# Fitting a nanobody to a SUMO-like protein from Salvia hispanica

The site on this target, the small ubiquitin-related modifier 2-like protein of Salvia hispanica, poses a mixed chemical problem. Its strands and loops put acidic side chains and exposed backbone beside hydrophobic patches, so a binder has to cover nonpolar surface without stranding the polar groups next to it. All the structures and outcomes here come from computation, and none has been measured.

Target sequence: MADAKIEISFKNQAGEQMYVRVKVSTEIKRLLKSYCIQKHLEYGTVDFYLEGIRVPRIGTIGQAGLKDDDIIDVVAPVFGGGPSNPSC

Starting nanobody: EVQLVESGGGVVQPGGSLRLSCAASGSISSFDMMAWYRQAPGKQRELVALILSDGRTASADSVKGRFTISRVNAKDTVYLQMNSLRPEDTALYYCYMGRPFRRTAYRYWGQGTLVTVSS

The predicted pose of the binder on its target:
Amino acid sequence: MADAKIEISFKNQAGEQMYVRVKVSTEIKRLLKSYCIQKHLEYGTVDFYLEGIRVPRIGTIGQAGLKDDDIIDVVAPVFGGGPSNPSC
Amino acid sequence: EVQLVESGGGVVQPGGSLRLSCAASGSISSFDMMAWYRQAPGKQRELVALILSDGRTASADSVKGRFTISRVNAKDTVYLQMNSLRPEDTALYYCYMGRPFRRTAYRYWGQGTLVTVSS
């Protein structure tokens, strides 16, 4: 079913959802980069998670096991919240 | 199998603080991501905060600056410190932990702990 299409969404930290319809043969990297361009994000500054597991950046939508109605969490995780690098 | 038990919920006034705990029955050092989600009546479950195995964190914009996720691997416990609570923070809070495995992820949810913010 290389030509089959599914609808997935991206949900960012602000709670905004963006829906996209893609072929299962689509390269994941192209999909993720397209989202970043649309949201004015630098591709390397965000992580993509599906149900707590990192979405792979290599391969196709079908190879990654993405399904219709999947929601990809888009986050920009940072080091912080605790003390900065404590000195020895 | 890992079981997650949340605690620390309760009723507080606006501006108050609570600390939620999520105790795991097994080691949390192997999890890729640990998180708190919440669900208010009539709303979809939403991500509140997450912490990754390398120590990086992220949180929903609505709680940024007020909520802090942390973990202590030696206690197999993840925490959510909630400050400056608002009525809109009222929800059932769920602990979640994800562990990758080849073609399948193991996903563990707690039963939830209720937080009510009201005057």

Residues are numbered sequentially along each chain, without an antibody numbering scheme. In the starting model, the binder's CDR2 lies along target V75 to F79, while CDR1 and CDR3 meet the loop carrying target E51 and G52. Each variant is made from the current lead, initially this sequence, and compared with it.

## A58N

Binder A58, in CDR2, rests against target V75 and P77. A58N probably leaves the binder holding the target far less tightly. The variant has no reliable pose, so its contacts cannot be read. I suspect that a space suited to a methyl group takes poorly to a larger, polar amide.

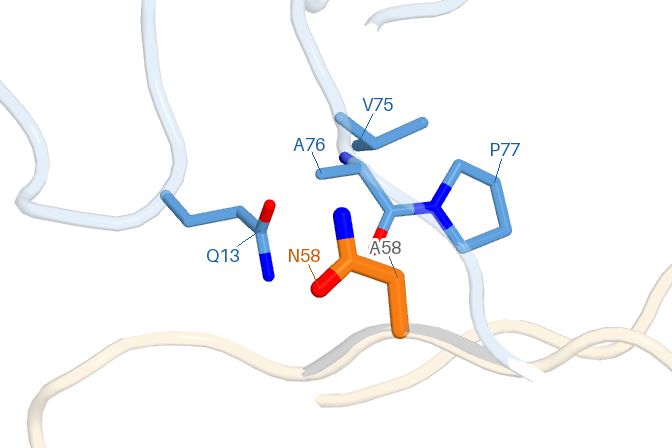
A58N, laid onto the earlier design's pose, near target Q13, V75, A76 and P77, with the old side chain gray, the new one orange and target residues blue. Throughout, dashed lines are the polar contacts of just the one model drawn; the description keeps to bonds found in a majority of the models.

## R56I

Binder R56, also in CDR2, forms a salt bridge with target D47 and lies across P77, V78 and F79, although it sits near the like charge of target R54. Compared with the current lead, R56I shows a large loss of predicted affinity. No dependable binding mode emerges. Isoleucine keeps hydrocarbon but gives up both reach and charge, which the arginine probably needs to span this site.

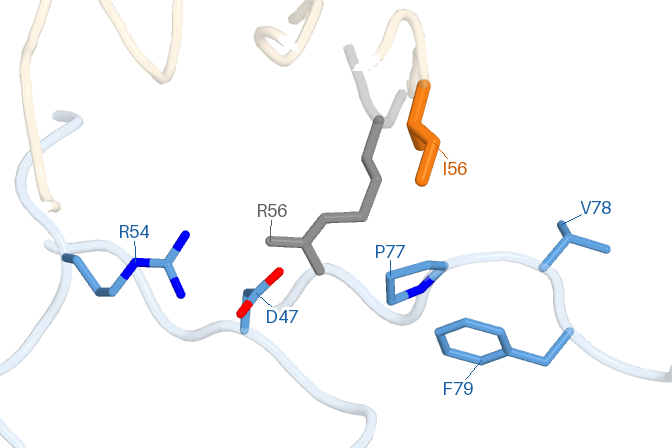
R56I with target D47, R54, P77, V78 and F79.

## R56D

This substitution reverses the charge of the same arginine, the partner of target D47 and neighbor of target R54. Predicted affinity after R56D is sharply reduced, and again the binder cannot be placed with confidence. Aspartate might in principle pair with R54, but it would probably repel D47, and it is too short to cover P77 to F79.

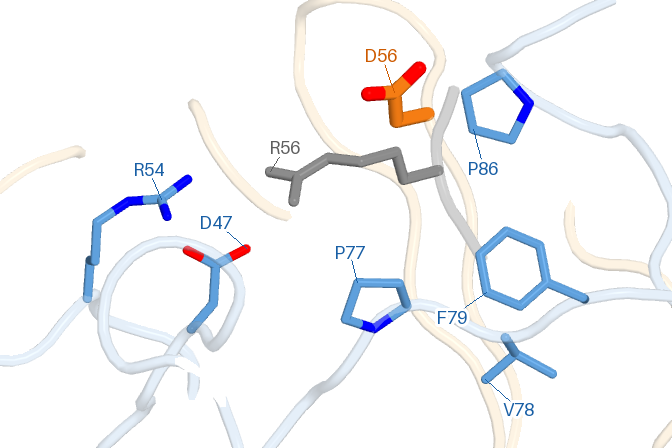
R56D with target D47, R54, P77, V78, F79 and P86.

## L52I

Binder L52, in CDR2, contacts target Y49 and P77. L52I probably leaves binding about as tight as before. The isoleucine only grazes target D47, Y49, R54 and P77, which suggests that the exact shape of this hydrophobic side chain matters little. With nothing gained, leucine stays.

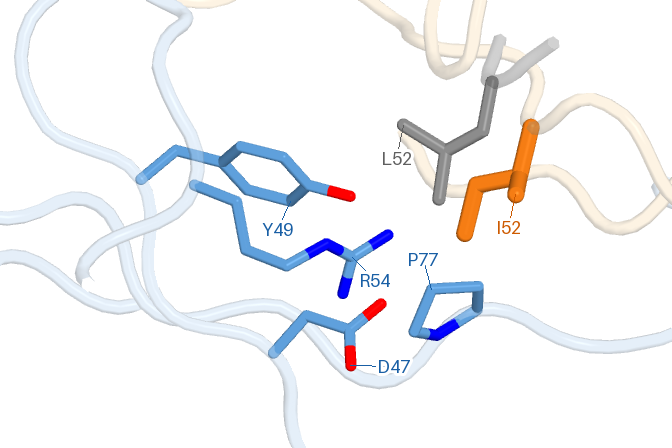
L52I with target D47, Y49, R54 and P77.

## R56Y

Here an aromatic ring replaces the binder arginine that pairs with target D47 and covers P77 to F79. Against the current lead, R56Y shows a large drop in computed affinity, with no trustworthy pose. Branched, acidic and aromatic replacements all fare alike, so bulk alone seems insufficient. The likely requirement is a long side chain ending in a positive charge.

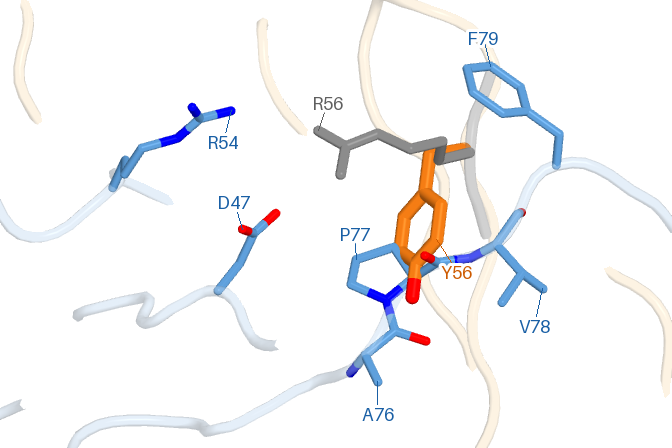
R56Y, laid onto the earlier design's pose, near target D47, R54, A76, P77, V78 and F79.

## M33Y

Binder M33, in CDR1, sits against target G52. Predicted affinity after M33Y is improved. The tyrosine keeps that contact and also reaches target Y49. Glycine leaves its backbone open to a flat ring, and I read the gain as a better overall fit of tyrosine to this partly polar surface. M33Y becomes the current lead.

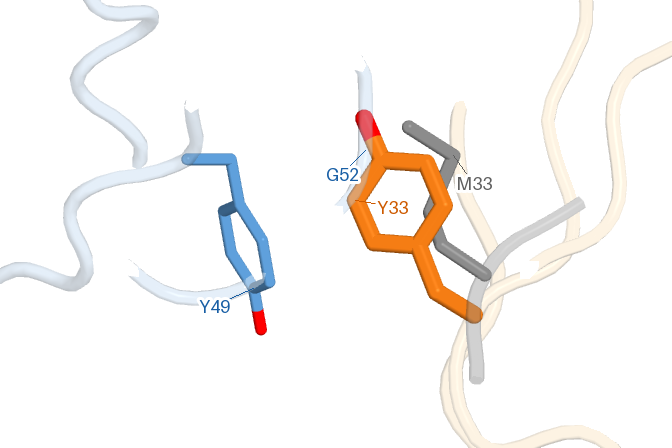
M33Y with target Y49 and G52.

## Y33V

The binder's new Y33, spanning target Y49 and G52, is now swapped for a small branched residue. Y33V probably weakens binding. Valine still touches Y49 but loses G52. Binder Y37 moves in to pack on G52 and hydrogen-bond to its backbone, and binder L47 meets target D73. However, binder L50 leaves target V75, and binder Y96 loses its hydrogen bond to the E51 backbone. The interface seems to compensate only partly for the missing tyrosine.

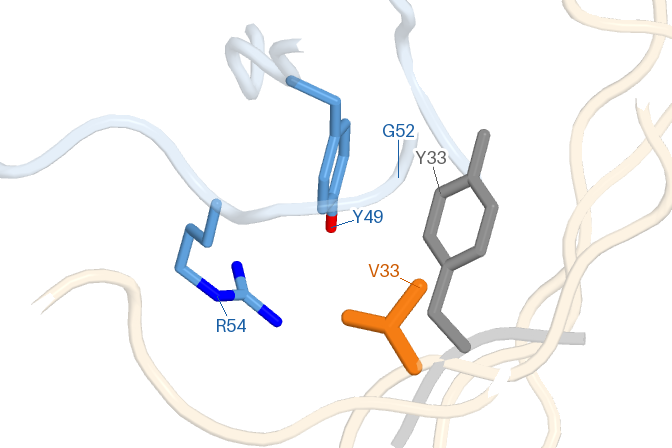
Y33V with target Y49, G52 and R54.

## P100I

Binder P100, in CDR3, only brushes target I53. Relative to the current lead, P100I shows a gain in modelled affinity. The isoleucine packs properly against I53, although binder Y96 loses its packing on target E51. Covering an exposed hydrophobic side chain is the likely benefit, and removing proline may also let the loop adjust. P100I joins M33Y in the lead.

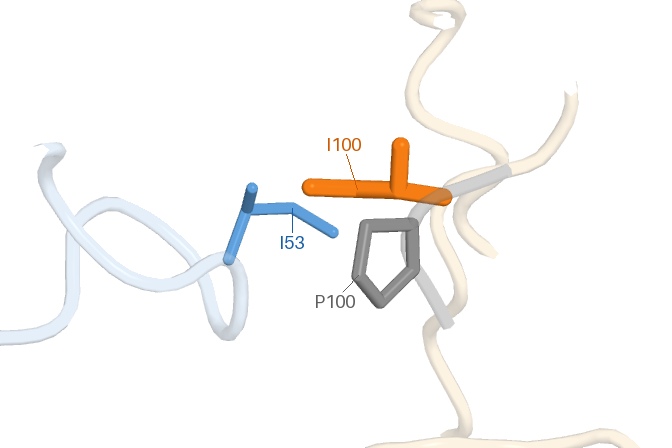
P100I with target I53.

## D54P

Binder D54, in CDR2, lies against target F79. Expected affinity after D54P is greatly reduced, and the complex has no convincing pose. Proline restricts the backbone and removes an amide hydrogen, so it may distort the turn that presents binder R56.

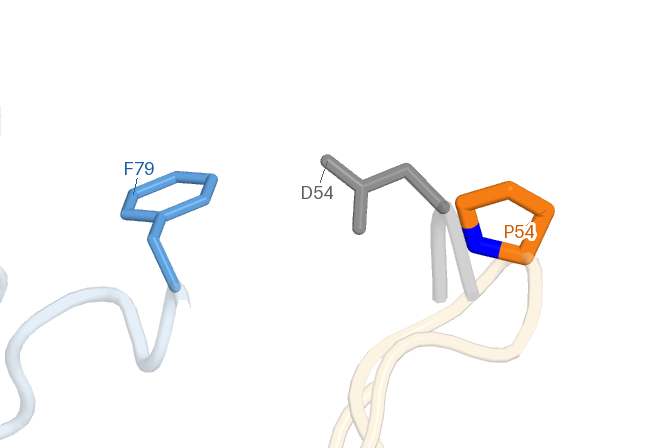
D54P with target F79.

## Y33F

This substitution removes only the hydroxyl from binder Y33, whose ring covers target Y49 and G52. Y33F probably leaves the binder gripping less tightly. Phenylalanine keeps both contacts, and binder L47 gains one with target D73, so the contacts do not explain the loss. The hydroxyl appears to matter, even though the lead shows no hydrogen bond from it to the target.

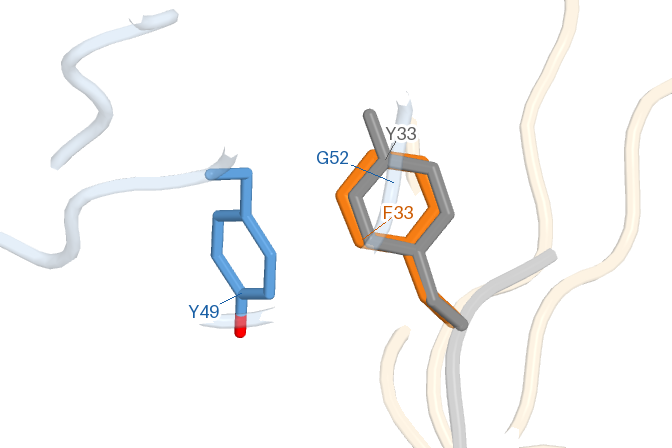
Y33F with target Y49 and G52.

## Y96L

Binder Y96, at the base of CDR3, hydrogen-bonds to the backbone of target E51 and touches G52. Compared with the current lead, Y96L shows a gain in predicted affinity. Leucine gives up the hydrogen bond and packs on E51, and binder R107 loses its salt bridge to that residue. In exchange the binder's framework engages: Y37 hydrogen-bonds to target D73, L47 packs on D73, and W109 packs on E51. The smaller side chain plausibly lets this face settle closer. Y96L is carried forward.

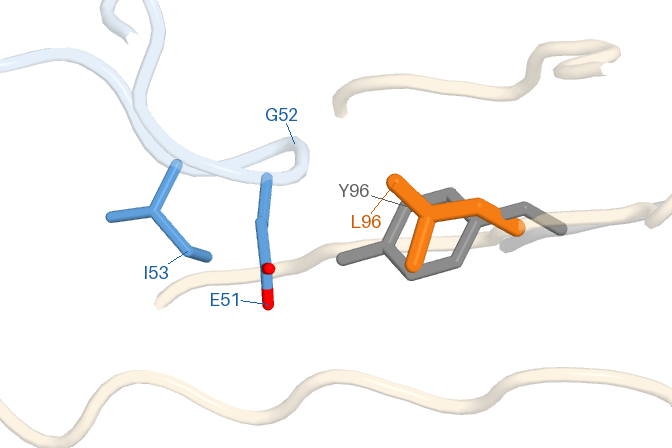
Y96L with target E51, G52 and I53.

## L52R

In the current lead, binder L52 rests on target P77. Computed affinity after L52R is much reduced. The new arginine makes a salt bridge with target D47, but it also approaches target R54, and binder R56 loses its own bridge to D47. Binder L50 also leaves target V75. New packing by binder Y33 on target I53 and R54, and by binder Y37 on E51, is apparently too little recompense. The two binder arginines probably compete for one carboxylate.

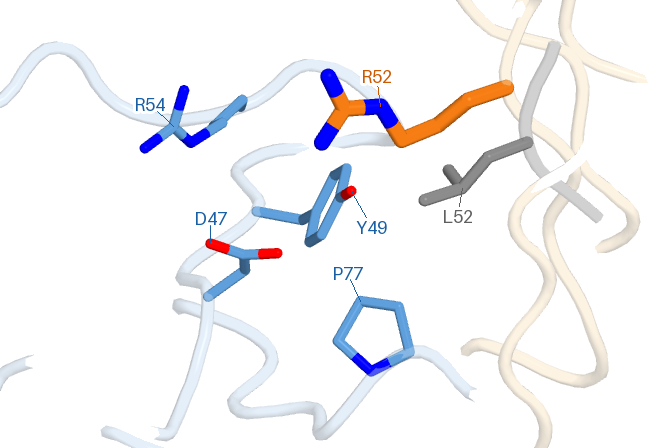
L52R with target D47, Y49, R54 and P77.

## Y106M

Binder Y106, in CDR3, makes only glancing contact with target I53. Y106M probably leaves binding essentially as tight. Methionine is just as peripheral, which suggests that the ring contributes little to the interface. The lead keeps tyrosine.

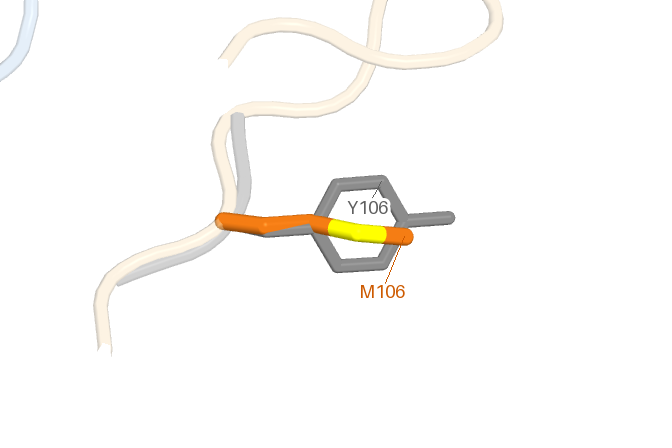
Y106M, with no target residue close enough to be drawn.

## Y106Q

The same binder tyrosine, at the fringe of target I53, now becomes a polar amide. Against the current lead, Y106Q shows no appreciable change in predicted affinity and is not kept. Glutamine also just skims I53. Aromatic, hydrophobic and polar residues all serve, probably because the side chain faces mostly solvent.

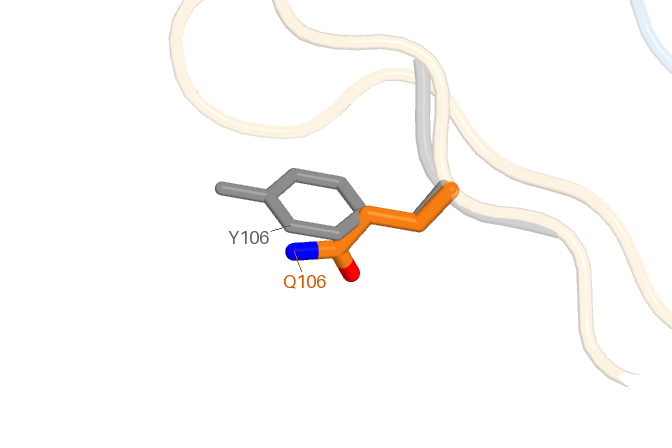
Y106Q, with no target residue near enough to appear.

## L50Y

Binder L50, in CDR2, packs against target V75. Modelled affinity after L50Y is greatly reduced. Tyrosine keeps V75 and adds a hydrogen bond to the target A76 backbone, but the binder shifts. Although binder L96 picks up target G52, binder L52 leaves P77, R56 loses its salt bridge with D47, and T57 loses its backbone hydrogen bond with V78. The ring seems too large, prying CDR2 from its seat.

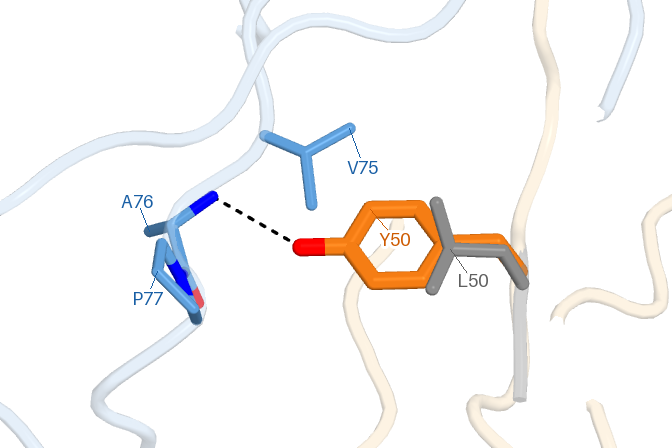
L50Y with target V75, A76 and P77.

## R99K

Binder R99, in CDR3, is at the very edge of contact with target I53. R99K probably leaves the binder holding just as tightly. Lysine keeps the charge and the same marginal contact, so the guanidinium seems to have no special role. The lead is unchanged.

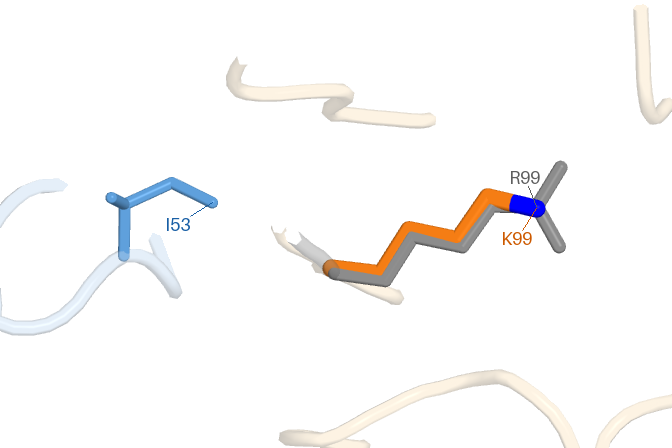
R99K with target I53.

## R107G

Binder R107, in CDR3, hydrogen-bonds to the backbone of target L50 and E51 and packs on E51 and I53. Compared with the current lead, R107G shows a loss of predicted affinity. Glycine scarcely reaches I53, and the pose shifts. Binder Y33 trades its packing on target G52 for hydrogen bonds to the backbone of G52 and R54. Binder Y37 switches its hydrogen bond from target D73 to the G52 backbone, and binder L50 leaves V75. The arginine probably helps hold the binder in register on this loop.

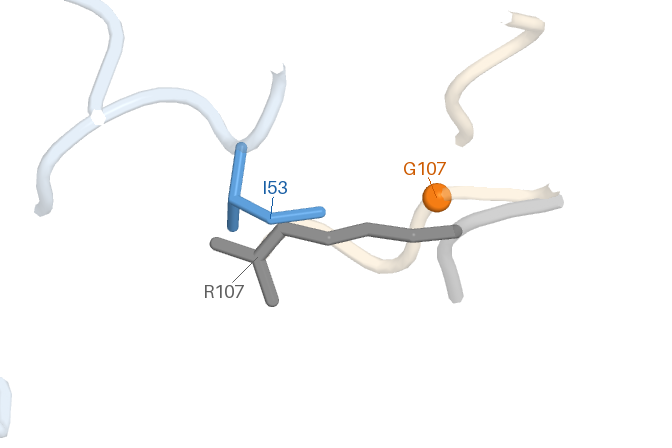
R107G near target I53, with the old binder laid onto the new pose.

## What this target wants from a binder

The best design carries M33Y, Y96L and P100I. It is predicted to bind far more tightly than the starting nanobody, through a confidently modelled interface.

Final sequence: EVQLVESGGGVVQPGGSLRLSCAASGSISSFDYMAWYRQAPGKQRELVALILSDGRTASADSVKGRFTISRVNAKDTVYLQMNSLRPEDTALYYCLMGRIFRRTAYRYWGQGTLVTVSS

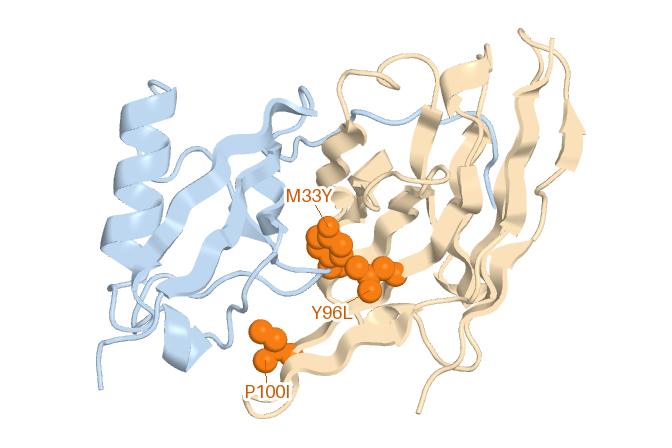
The whole final complex, with the target pale blue, the binder pale orange and the side chains that differ from the start as orange spheres.

Along target V75 to F79, the predictions favor keeping CDR2 as it starts. Binder R56 supplies the long cation for target D47, while a small A58 and a moderately sized L50 cover V75. Position 52 accepts leucine or isoleucine. Binder T57 and D61 pair backbone to backbone with target V78 and Q13, though neither is varied here.

Around target Y49 to I53, they favor tyrosine at binder position 33, hydroxyl included, and isoleucine at 100 to cover I53. Leucine at 96 appears to let the framework engage target E51 and D73, and arginine at 107 satisfies the loop's backbone. Peripheral positions 99 and 106 tolerate the substitutions tried.

The predictions argue against losing R56 or R107, adding a competing arginine at 52, putting proline at 54, or crowding positions 50 and 58. In these models, a new hydrogen bond or salt bridge is a poor trade when it dislodges the contacts that seat CDR2.